Scientist: What is the target, and where is its site?

Colleague: It is a putative restriction endonuclease domain-containing protein from Bacteroidota. The site spans a helical face, nearby strands and adjoining loops. All structures and binding outcomes here are computed, not measured.

Scientist: The target sequence is: MLPEGTLSEVINNVLYMSPAPNFELQRLLSRLFTIMNVYIMENNLGECVFAPVDVFLGDSSVVQPDIIFIANANTGIIKDGKVKGAPDLIVEVLSGNKKHDLQGKKNLYEASGVQEYFIIHPDSKDVITYYLSNNTFVLQESKKEKIKSKILRKTISFL

The starting antibody Fv is: VH: EVQLVQSGAEVKKPGSSVKVSCKASGGPVSATYVSWVRQAPGQGLEWMGGIYPAIQHANYAQKFQGRVTITADESTSTAYMELSSLRSEDTAVYYCARAFFLPDGEVKYSWGQGTLVTVSS VL: NFMLTQPHSVSESPGKTVTISCTRSSGDVDIFLVYWYQQRPGSAPTTVIYRDSKRASGVPDRFSGSIDSSSNSASLTISGLKTEDEADYYCQSDDIDTDSEVFGGGTKLTVL

The two are predicted to dock like this:
């Protein structure tokens, strides 16, 4: 029973605690969010928010993605001030030694119906990209310093 | 009503620089993207670059990389475009453009009136 | 080089319908997003269409936009033509590989 707003995640009933974020990581995320959210708002595409935000994926998982996008057609997952369902787009920055974040989260988001999943390497700025196709994430060509989104119909350069 | 007002026309010599301003009035617009577009006499529109003022993040067209600098001053709601090493083919009308969010959730797109820059010897 | 190609000019009579095409030279079939601008003689441009088909605030519903991503083309259609529609029209899209805005060459609409 952790306090609301605690920096933690539950993935398939397993609790994971997070250390306090690094300033440089947070600066990267705030810049990327600003660029994304300005574009999303200018085009009235949906809702874009950043961590910490609890996203409930079924009965066994609660995640706190770094950035989420929820398209207008999917805003029904926003219930009672919480996100109860799969966002359309998730961005996460790869943290330290969290290899379970790569595979465990990929599998969870795929099964939950997340349409686009972006993983940013904080040092190299390489972006690992998955698009959902026939209920399976399909790995795309890696991009440096860019988020290429089919849902947003935009490539976002964040550096 | 939000308006974009640009600085006045300028006459410049080759090799010099010009800095055009674009001021938003009638409301705060610090969270929006500002685009800079030019039009040479008798020619079409050409994108030069743009900026996200809140984070000072600018993108530039490759043609102008190294010659153009786009900045913003949030305290005055003003964006700037500076073009250096001017040549006669830089003679053009320079426009700023940006989107504004209306209370009803609609978006209004606005263009400045344009700034004529003439480069002549 | 990513390019947008428009016809140099089109003409049509008042009350009729005109369609202005915009064809991109390349791009991802899944990512094609087009804006349209109107520029009357001696004036700054104004935004007519954003996001392929959405009319900017204050634009009459006789203006419409569409895309066909499989053929790399976009269209601006103006029905019930009026003499005030006489202007230059520009399409614009992103070169998604460079995150750059690219304009078409422009189309001069004459209303005869």
């Amino acid at each position: 029973m952790l306090p609301e707003g605690t920096l933690s995640e539950v993935i398939n009933n397993v609790l994971y605690m997070s250390p306090a974020p690094n300033f440089e990581l947070q600066r990267l995320l705030s810049r990327l969010f600003t660029i994304m959210n300005v574009y999303i708002m200018e085009n009235n595409l949906g809702e874009c928010v950043f961590a910490p935000v609890d996203v409930f994926l079924g009965d066994s998982s609660v995640v706190q993605p770094d950035i989420i996008f929820i398209a207008n057609a999917n805003t029904g997952i926003i219930k009672d001030g919480k996100v109860k369902g799969a966002p359309d787009l998730i961005v996460e920055v790869l943290s330290g030694n969290k290899k379970h974040d790569l595979q465990g989260k990929k599998n969870l988001y795929e099964a939950s119906g997340v349409q686009e999943y972006f993983i940013i390497h904080p040092d190299s700025k390489d972006v690992i990209t998955y698009y959902l196709s026939n209920n399976t994430f399909v790995l795309q060509e890696s991009k440096k310093e860019k988020i290429k989104s089919k849902i947003l119909r935009k490539t976002i350069s964040f550096l | 009503e939000v308006q974009l007002v640009q600085s006045g026309a300028e006459v410049k010599k080759p090799g010099s620089s010009v800095k055009v301003s674009c001021k938003a009035s009638g409301g705060p617009v610090s969270a929006t993207y500002v685009s800079w577009v030019r039009q040479a006499p008798g020619q079409g529109l050409e994108w030069m670059g743009g900026i996200y003022p809140a984070i000072q993040h600018a993108n530039y067209a490759q043609k102008f990389q190294g010659r153009v600098t786009i900045t913003a001053d949030e305290s005055t709601s003003t964006a700037y475009m500076e073009l250096s090493s001017l040549r006669s083919e830089d003679t053009a009308v320079y426009y700023c453009a940006r989107a504004f969010f209306l209370p009803d959730g609609e978006v209004k797109y606005s263009w400045g009136q344009g700034t004529l820059v003439t480069v002549s010897s | 080089n990513f390019m947008l190609t428009q016809p140099h000019s089109v003409s049509e009579s008042p009350g009729k319908t005109v369609t202005i095409s915009c064809t991109r030279s390349s791009g991802d079939v899944d990512i094609f997003l087009v804006y349209w601008y109107q520029q009357r003689p001696g004036s700054a441009p104004t935004t007519v269409i954003y996001r392929d088909s959405k009319r900017a605030s204050g634009v009459p519903d006789r203006f419409s936009g569409s895309i066909d991503s499989s053929s790399n083309s976009a269209s601006l259609t103006i029905s019930g033509l009026k003499t005030e529609d006489e202007a230059d029209y520009y399409c614009q899209s992103d070169d998604i590989d460079t995150d750059s805005e690219v304009f078409g060459g422009g189309t001069k609409l004459t209303v005869l």

Numbering is sequential along each chain. HC and LC mark heavy- and light-chain residues, and unmarked residues are the target's. What is the verdict on HC I55Y + HC V107R: tighter, looser or the same?

Colleague: Far looser, by prediction. Originally, HC I55 rests against R31, T34 and I35, and HC V107 against E42. Larger side chains may crowd that helix, but the variant has no reliable pose, and neither edit can be singled out.

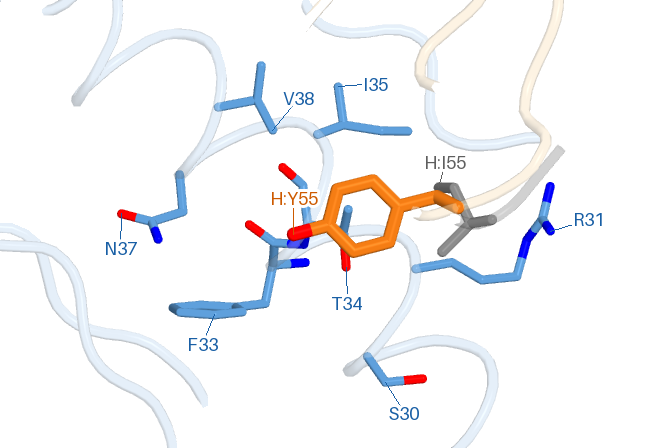
HC I55Y is overlaid on the earlier pose near R31, T34 and I35, with the old side chain gray, the new orange and target residues blue. Only one of the repeated predictions is pictured each time, with dashes for its possible hydrogen bonds; only those that persist from model to model count as bonds in the text.

Scientist: Does LC R51H + LC D99E make a weaker binder?

Colleague: Yes, predicted binding is much weaker. LC R51 lies against N43 and L45, while LC D99 forms a salt bridge with K154 and hydrogen-bonds to S157. Both edits alter side-chain reach, but without a dependable pose the cause stays open.

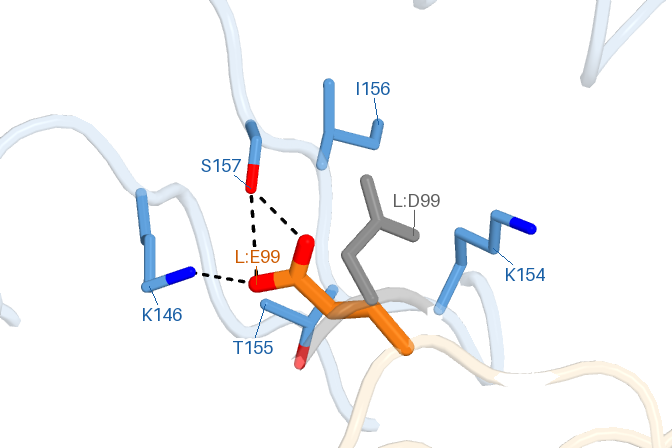
LC D99E is shown near K154 and S157.

Scientist: I need something at least as good as the start. Does LC Y35L clear that bar?

Colleague: No, it is predicted to fall far short. LC Y35 hydrogen-bonds to N43, which leucine's side chain cannot do. The variant's placement is uncertain, but losing the hydroxyl or ring plausibly explains the drop.

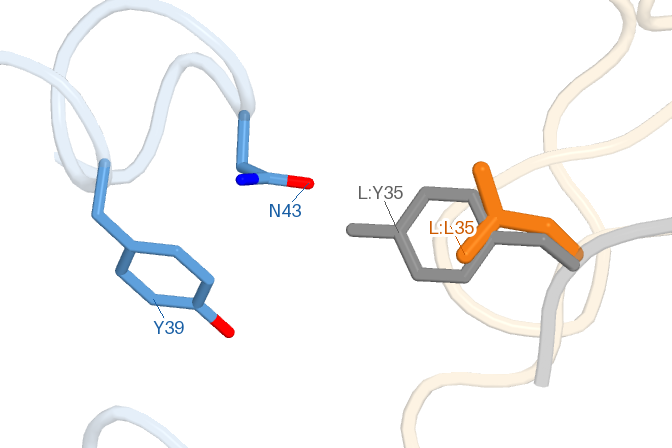
LC Y35L is overlaid on the earlier pose beside Y39 and N43.

Scientist: Is LC I31E + LC I96M + LC D99N an improvement?

Colleague: Yes, a large predicted improvement, and it becomes the working design. The contacts don't readily explain it. LC I31 and LC I96 lose their packing against K148, the LC D99 salt bridge goes, and all three replacements only graze the target. Elsewhere, LC D30 trades its K150 salt bridge for a backbone hydrogen bond to R153, LC F32 meets K154, and HC T32 meets V38. Glutamate may suit these basic strands, but no edit earns individual credit.

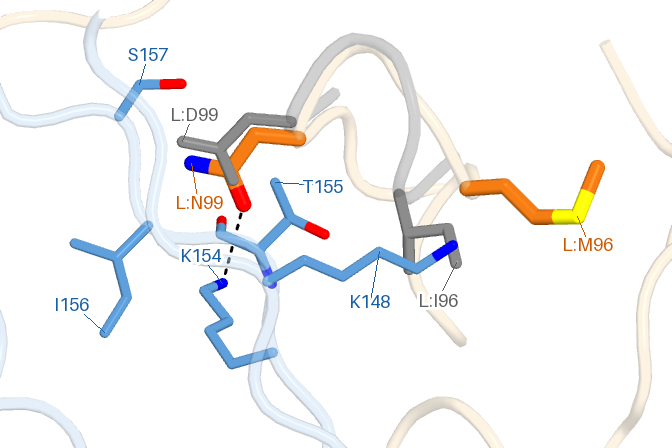
LC D99N and LC I96M are shown near K148, T155 and S157.

Scientist: Does HC A31L + HC F101Q compromise recognition?

Colleague: No, predicted recognition improves, and both edits are kept. HC Q101 retains phenylalanine's packing against M41 and adds hydrogen bonds to the M41 backbone and N44. The HC G105 backbone also bonds to N44, though HC Y109 loses its bond to E42. An amide seems suited to this polar helix end. HC position 31 makes no lasting contact either way, but could contribute indirectly.

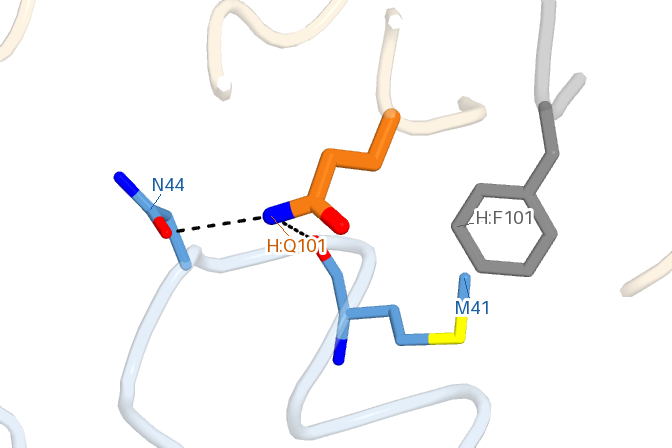
HC F101Q is shown beside M41 and N44, with the old binder overlaid on the new pose.

Scientist: In the model, does HC Y33W + HC G105I tighten or loosen the complex?

Colleague: It loosens it greatly, leaving no trustworthy pose. HC Y33 only brushes V38 and E42 beforehand, and HC G105 bonds to N44. Tryptophan may not fit, or isoleucine may resist a loop shape that glycine allows.

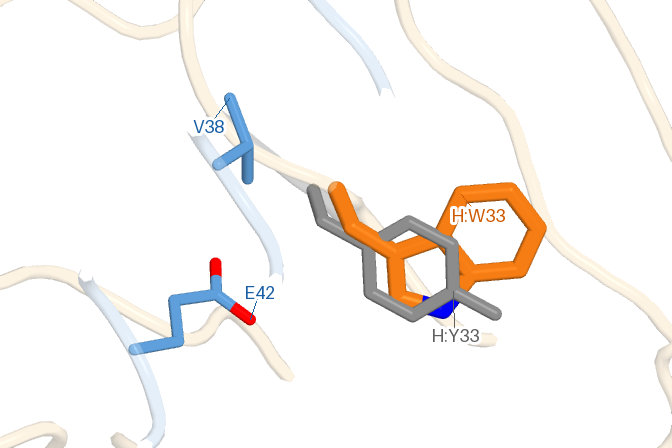
HC Y33W is overlaid on the earlier pose near V38 and E42.

Scientist: And the verdict on LC L33P?

Colleague: Much looser, by prediction. Leucine nestles against Y39, N43 and R153, whereas proline keeps only R153. LC R51 also swaps its bonds to the N43 and N44 backbones for one to Y39, and approaches the like-charged R153. The leucine probably helps organize this junction of helix and strand.

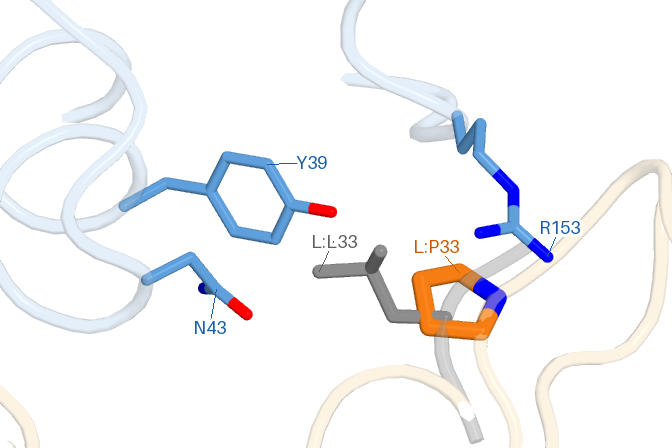
LC L33P is shown with Y39, N43 and R153.

Scientist: Does HC V107R alone weaken binding?

Colleague: Yes, the model makes it far weaker. Valine sits against E42. Arginine contacts both M41 and E42 and bonds to their backbones, but HC Q101 loses its bond to N44. That loss, or the cost of confining a long charged side chain, may outweigh the gains.

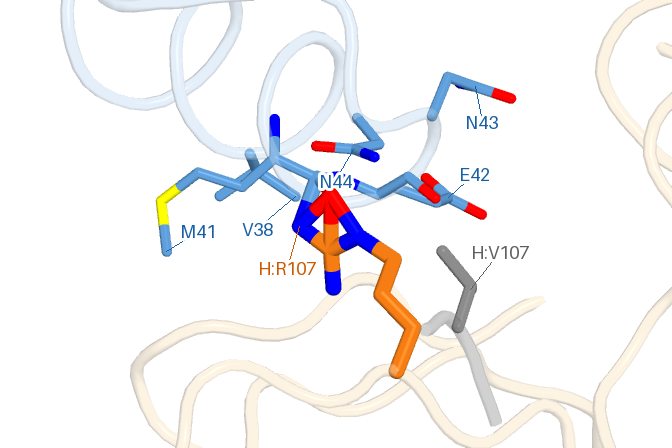
HC V107R is shown near M41, E42 and N44.

Scientist: Does HC Y52P + HC A54T + LC D97Y at least match the working design?

Colleague: No, the prediction falls far short, with no settled pose. Beforehand, HC Y52 covers I35 and V38, HC A54 skims T34, and LC D97 pairs with K148 and bonds through its backbone to K146. Removing the ring from that hydrophobic patch is one possible cause.

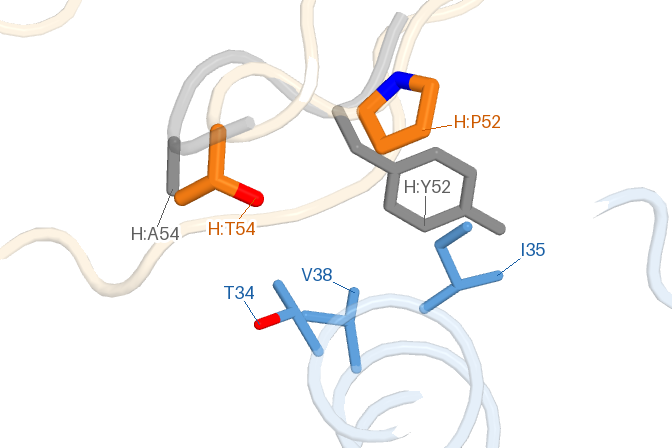
HC Y52P and HC A54T are overlaid on the earlier pose near T34, I35 and V38.

Scientist: Does LC D97G improve binding?

Colleague: No, predicted binding is about the same, so the aspartate stays. Glycine gives up the K148 salt bridge and only grazes K146, suggesting those interactions add little overall.

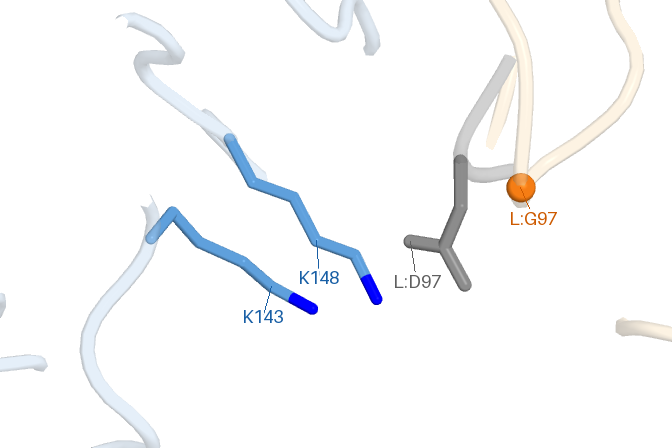
LC D97G is shown with K143 and K148.

Scientist: Does HC Q101I + LC D30E compromise recognition?

Colleague: Yes, predicted recognition suffers. Isoleucine still touches M41 but cannot make glutamine's hydrogen bonds, while LC E30 preserves the backbone bond to R153. That points toward the HC edit without isolating it.

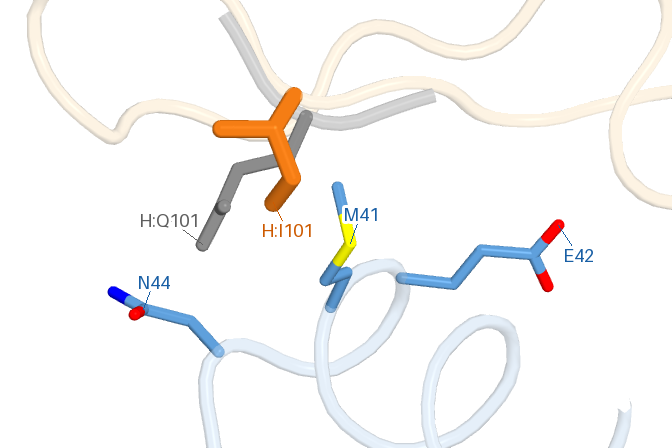
HC Q101I is shown beside M41, E42 and N44.

Scientist: Does LC F32S tighten or loosen the modelled complex?

Colleague: It tightens it, and joins the working design. Serine keeps the backbone bond to R153 but sheds the ring's contacts with R153 and K154. LC M96 now settles against K148, R153 and K154, so the smaller residue may make room for it.

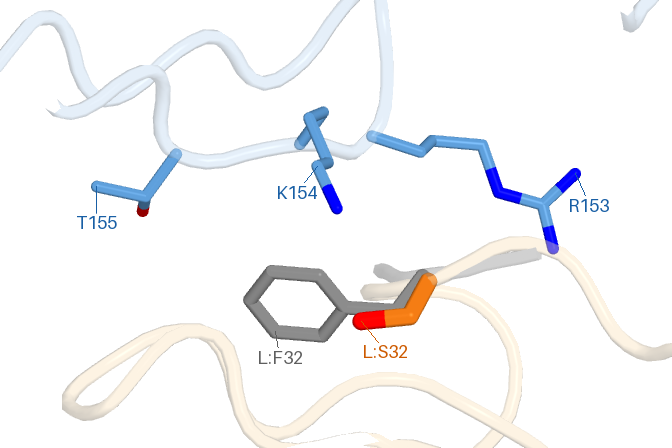
LC F32S is shown near R153, K154 and T155.

Scientist: Tighter, looser or the same for HC Y33P + HC Y52F + LC Y50M?

Colleague: Far looser in the prediction. In the working design, the HC Y33 backbone bonds to E42, HC Y52 covers I35 and V38, and framework residue LC Y50 touches N43. Proline lacks a backbone NH and could break that bond, but no credible pose emerges to separate the edits.

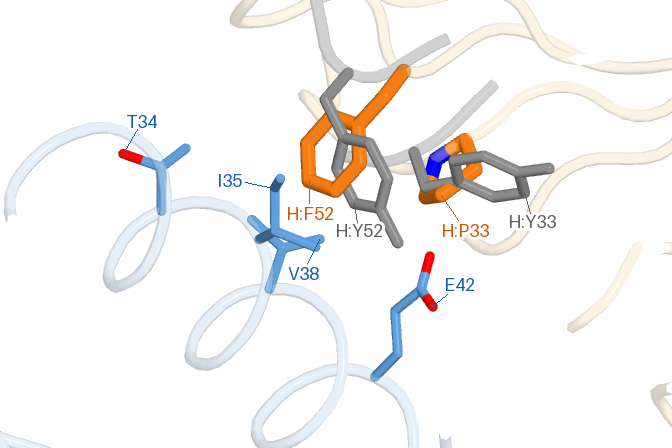
HC Y52F and HC Y33P are shown near I35, V38 and E42.

Scientist: Does HC Y52K + LC R51S make a weaker binder?

Colleague: Yes, a much weaker one is predicted, in a different pose. HC K52 leaves the hydrophobic patch for A111 and N135, and LC S51 bonds to Q140 instead of N43 and N44. Lysine's charge and serine's short reach probably suit the original site poorly.

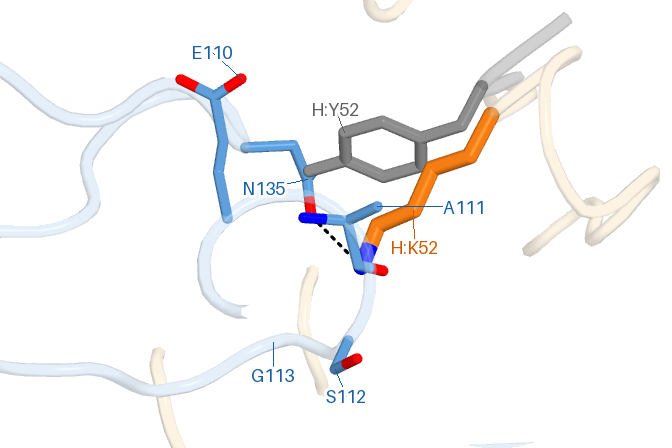
HC Y52K is shown near A111 and N135, with the old binder overlaid on the new pose.

Scientist: Is LC S32I + LC Y50F at least as good as the working design?

Colleague: No, it is predicted to fall well below, and cannot be placed reliably. LC S32 bonds through its backbone to R153, and LC Y50 leans on N43. Branched bulk beside the strand or a missing hydroxyl near the asparagine could be responsible.

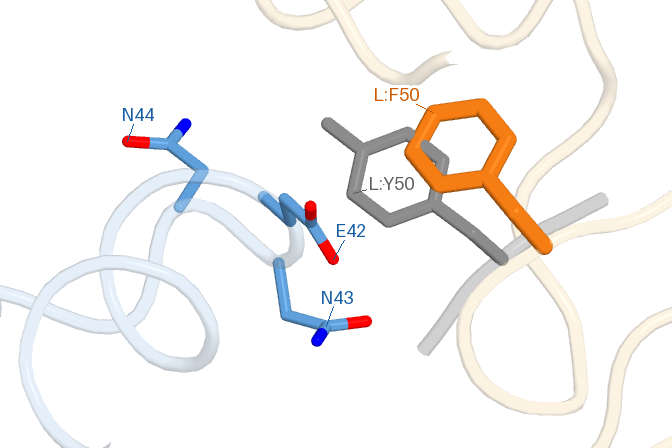
LC Y50F is shown beside E42, N43 and N44.

Scientist: Is LC M96Q an improvement?

Colleague: No, modelled binding is roughly unchanged, so methionine stays. Glutamine loses packing against K148 and R153 but hydrogen-bonds to the R153 backbone and T155, while HC H57 gains a bond to R31. Polar contacts apparently offset the lost packing.

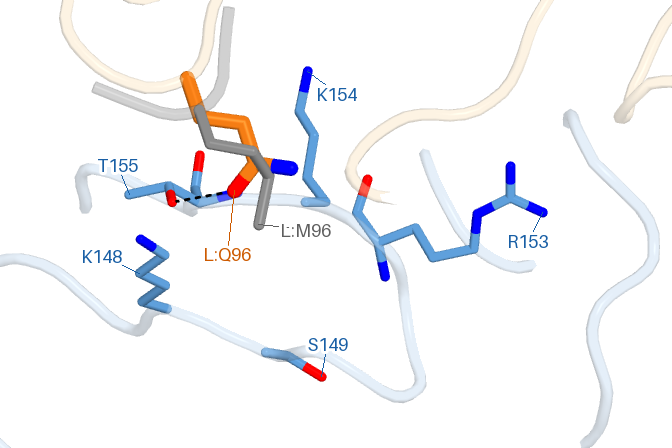
LC M96Q is shown with K148, R153, K154 and T155.

Scientist: Which design is best overall?

Colleague: The one carrying HC A31L + HC F101Q + LC I31E + LC F32S + LC I96M + LC D99N. It is predicted to bind far better than the start, with a confidently modelled interface.

Its sequence is: VH: EVQLVQSGAEVKKPGSSVKVSCKASGGPVSLTYVSWVRQAPGQGLEWMGGIYPAIQHANYAQKFQGRVTITADESTSTAYMELSSLRSEDTAVYYCARAFQLPDGEVKYSWGQGTLVTVSS VL: NFMLTQPHSVSESPGKTVTISCTRSSGDVDESLVYWYQQRPGSAPTTVIYRDSKRASGVPDRFSGSIDSSSNSASLTISGLKTEDEADYYCQSDDMDTNSEVFGGGTKLTVL

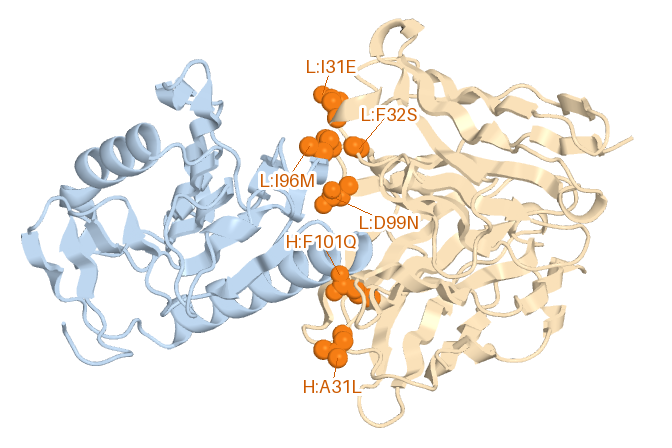
The final complex shows the target in pale blue, the binder in pale orange and side chains changed from the start as orange spheres.

Scientist: So what does this target want from a binder?

Colleague: Along the helix, the predictions favor rings and hydrophobic side chains: HC Y52, HC I55 and HC H57 around I35, and compact HC V107 against E42. At the helix end, they favor hydrogen bonding from HC Q101, the HC G105 backbone, LC Y35 and LC R51, supported by packing from LC L33 and LC Y50. On the basic strands, the best design pairs LC D52 with R153 and LC D94 with K154, although neither is varied. The predictions there favor small serine at LC 32 and accept methionine or glutamine at LC 96. They disfavor LC L33P, LC Y35L and HC V107R individually, while the other losses warn only against combinations.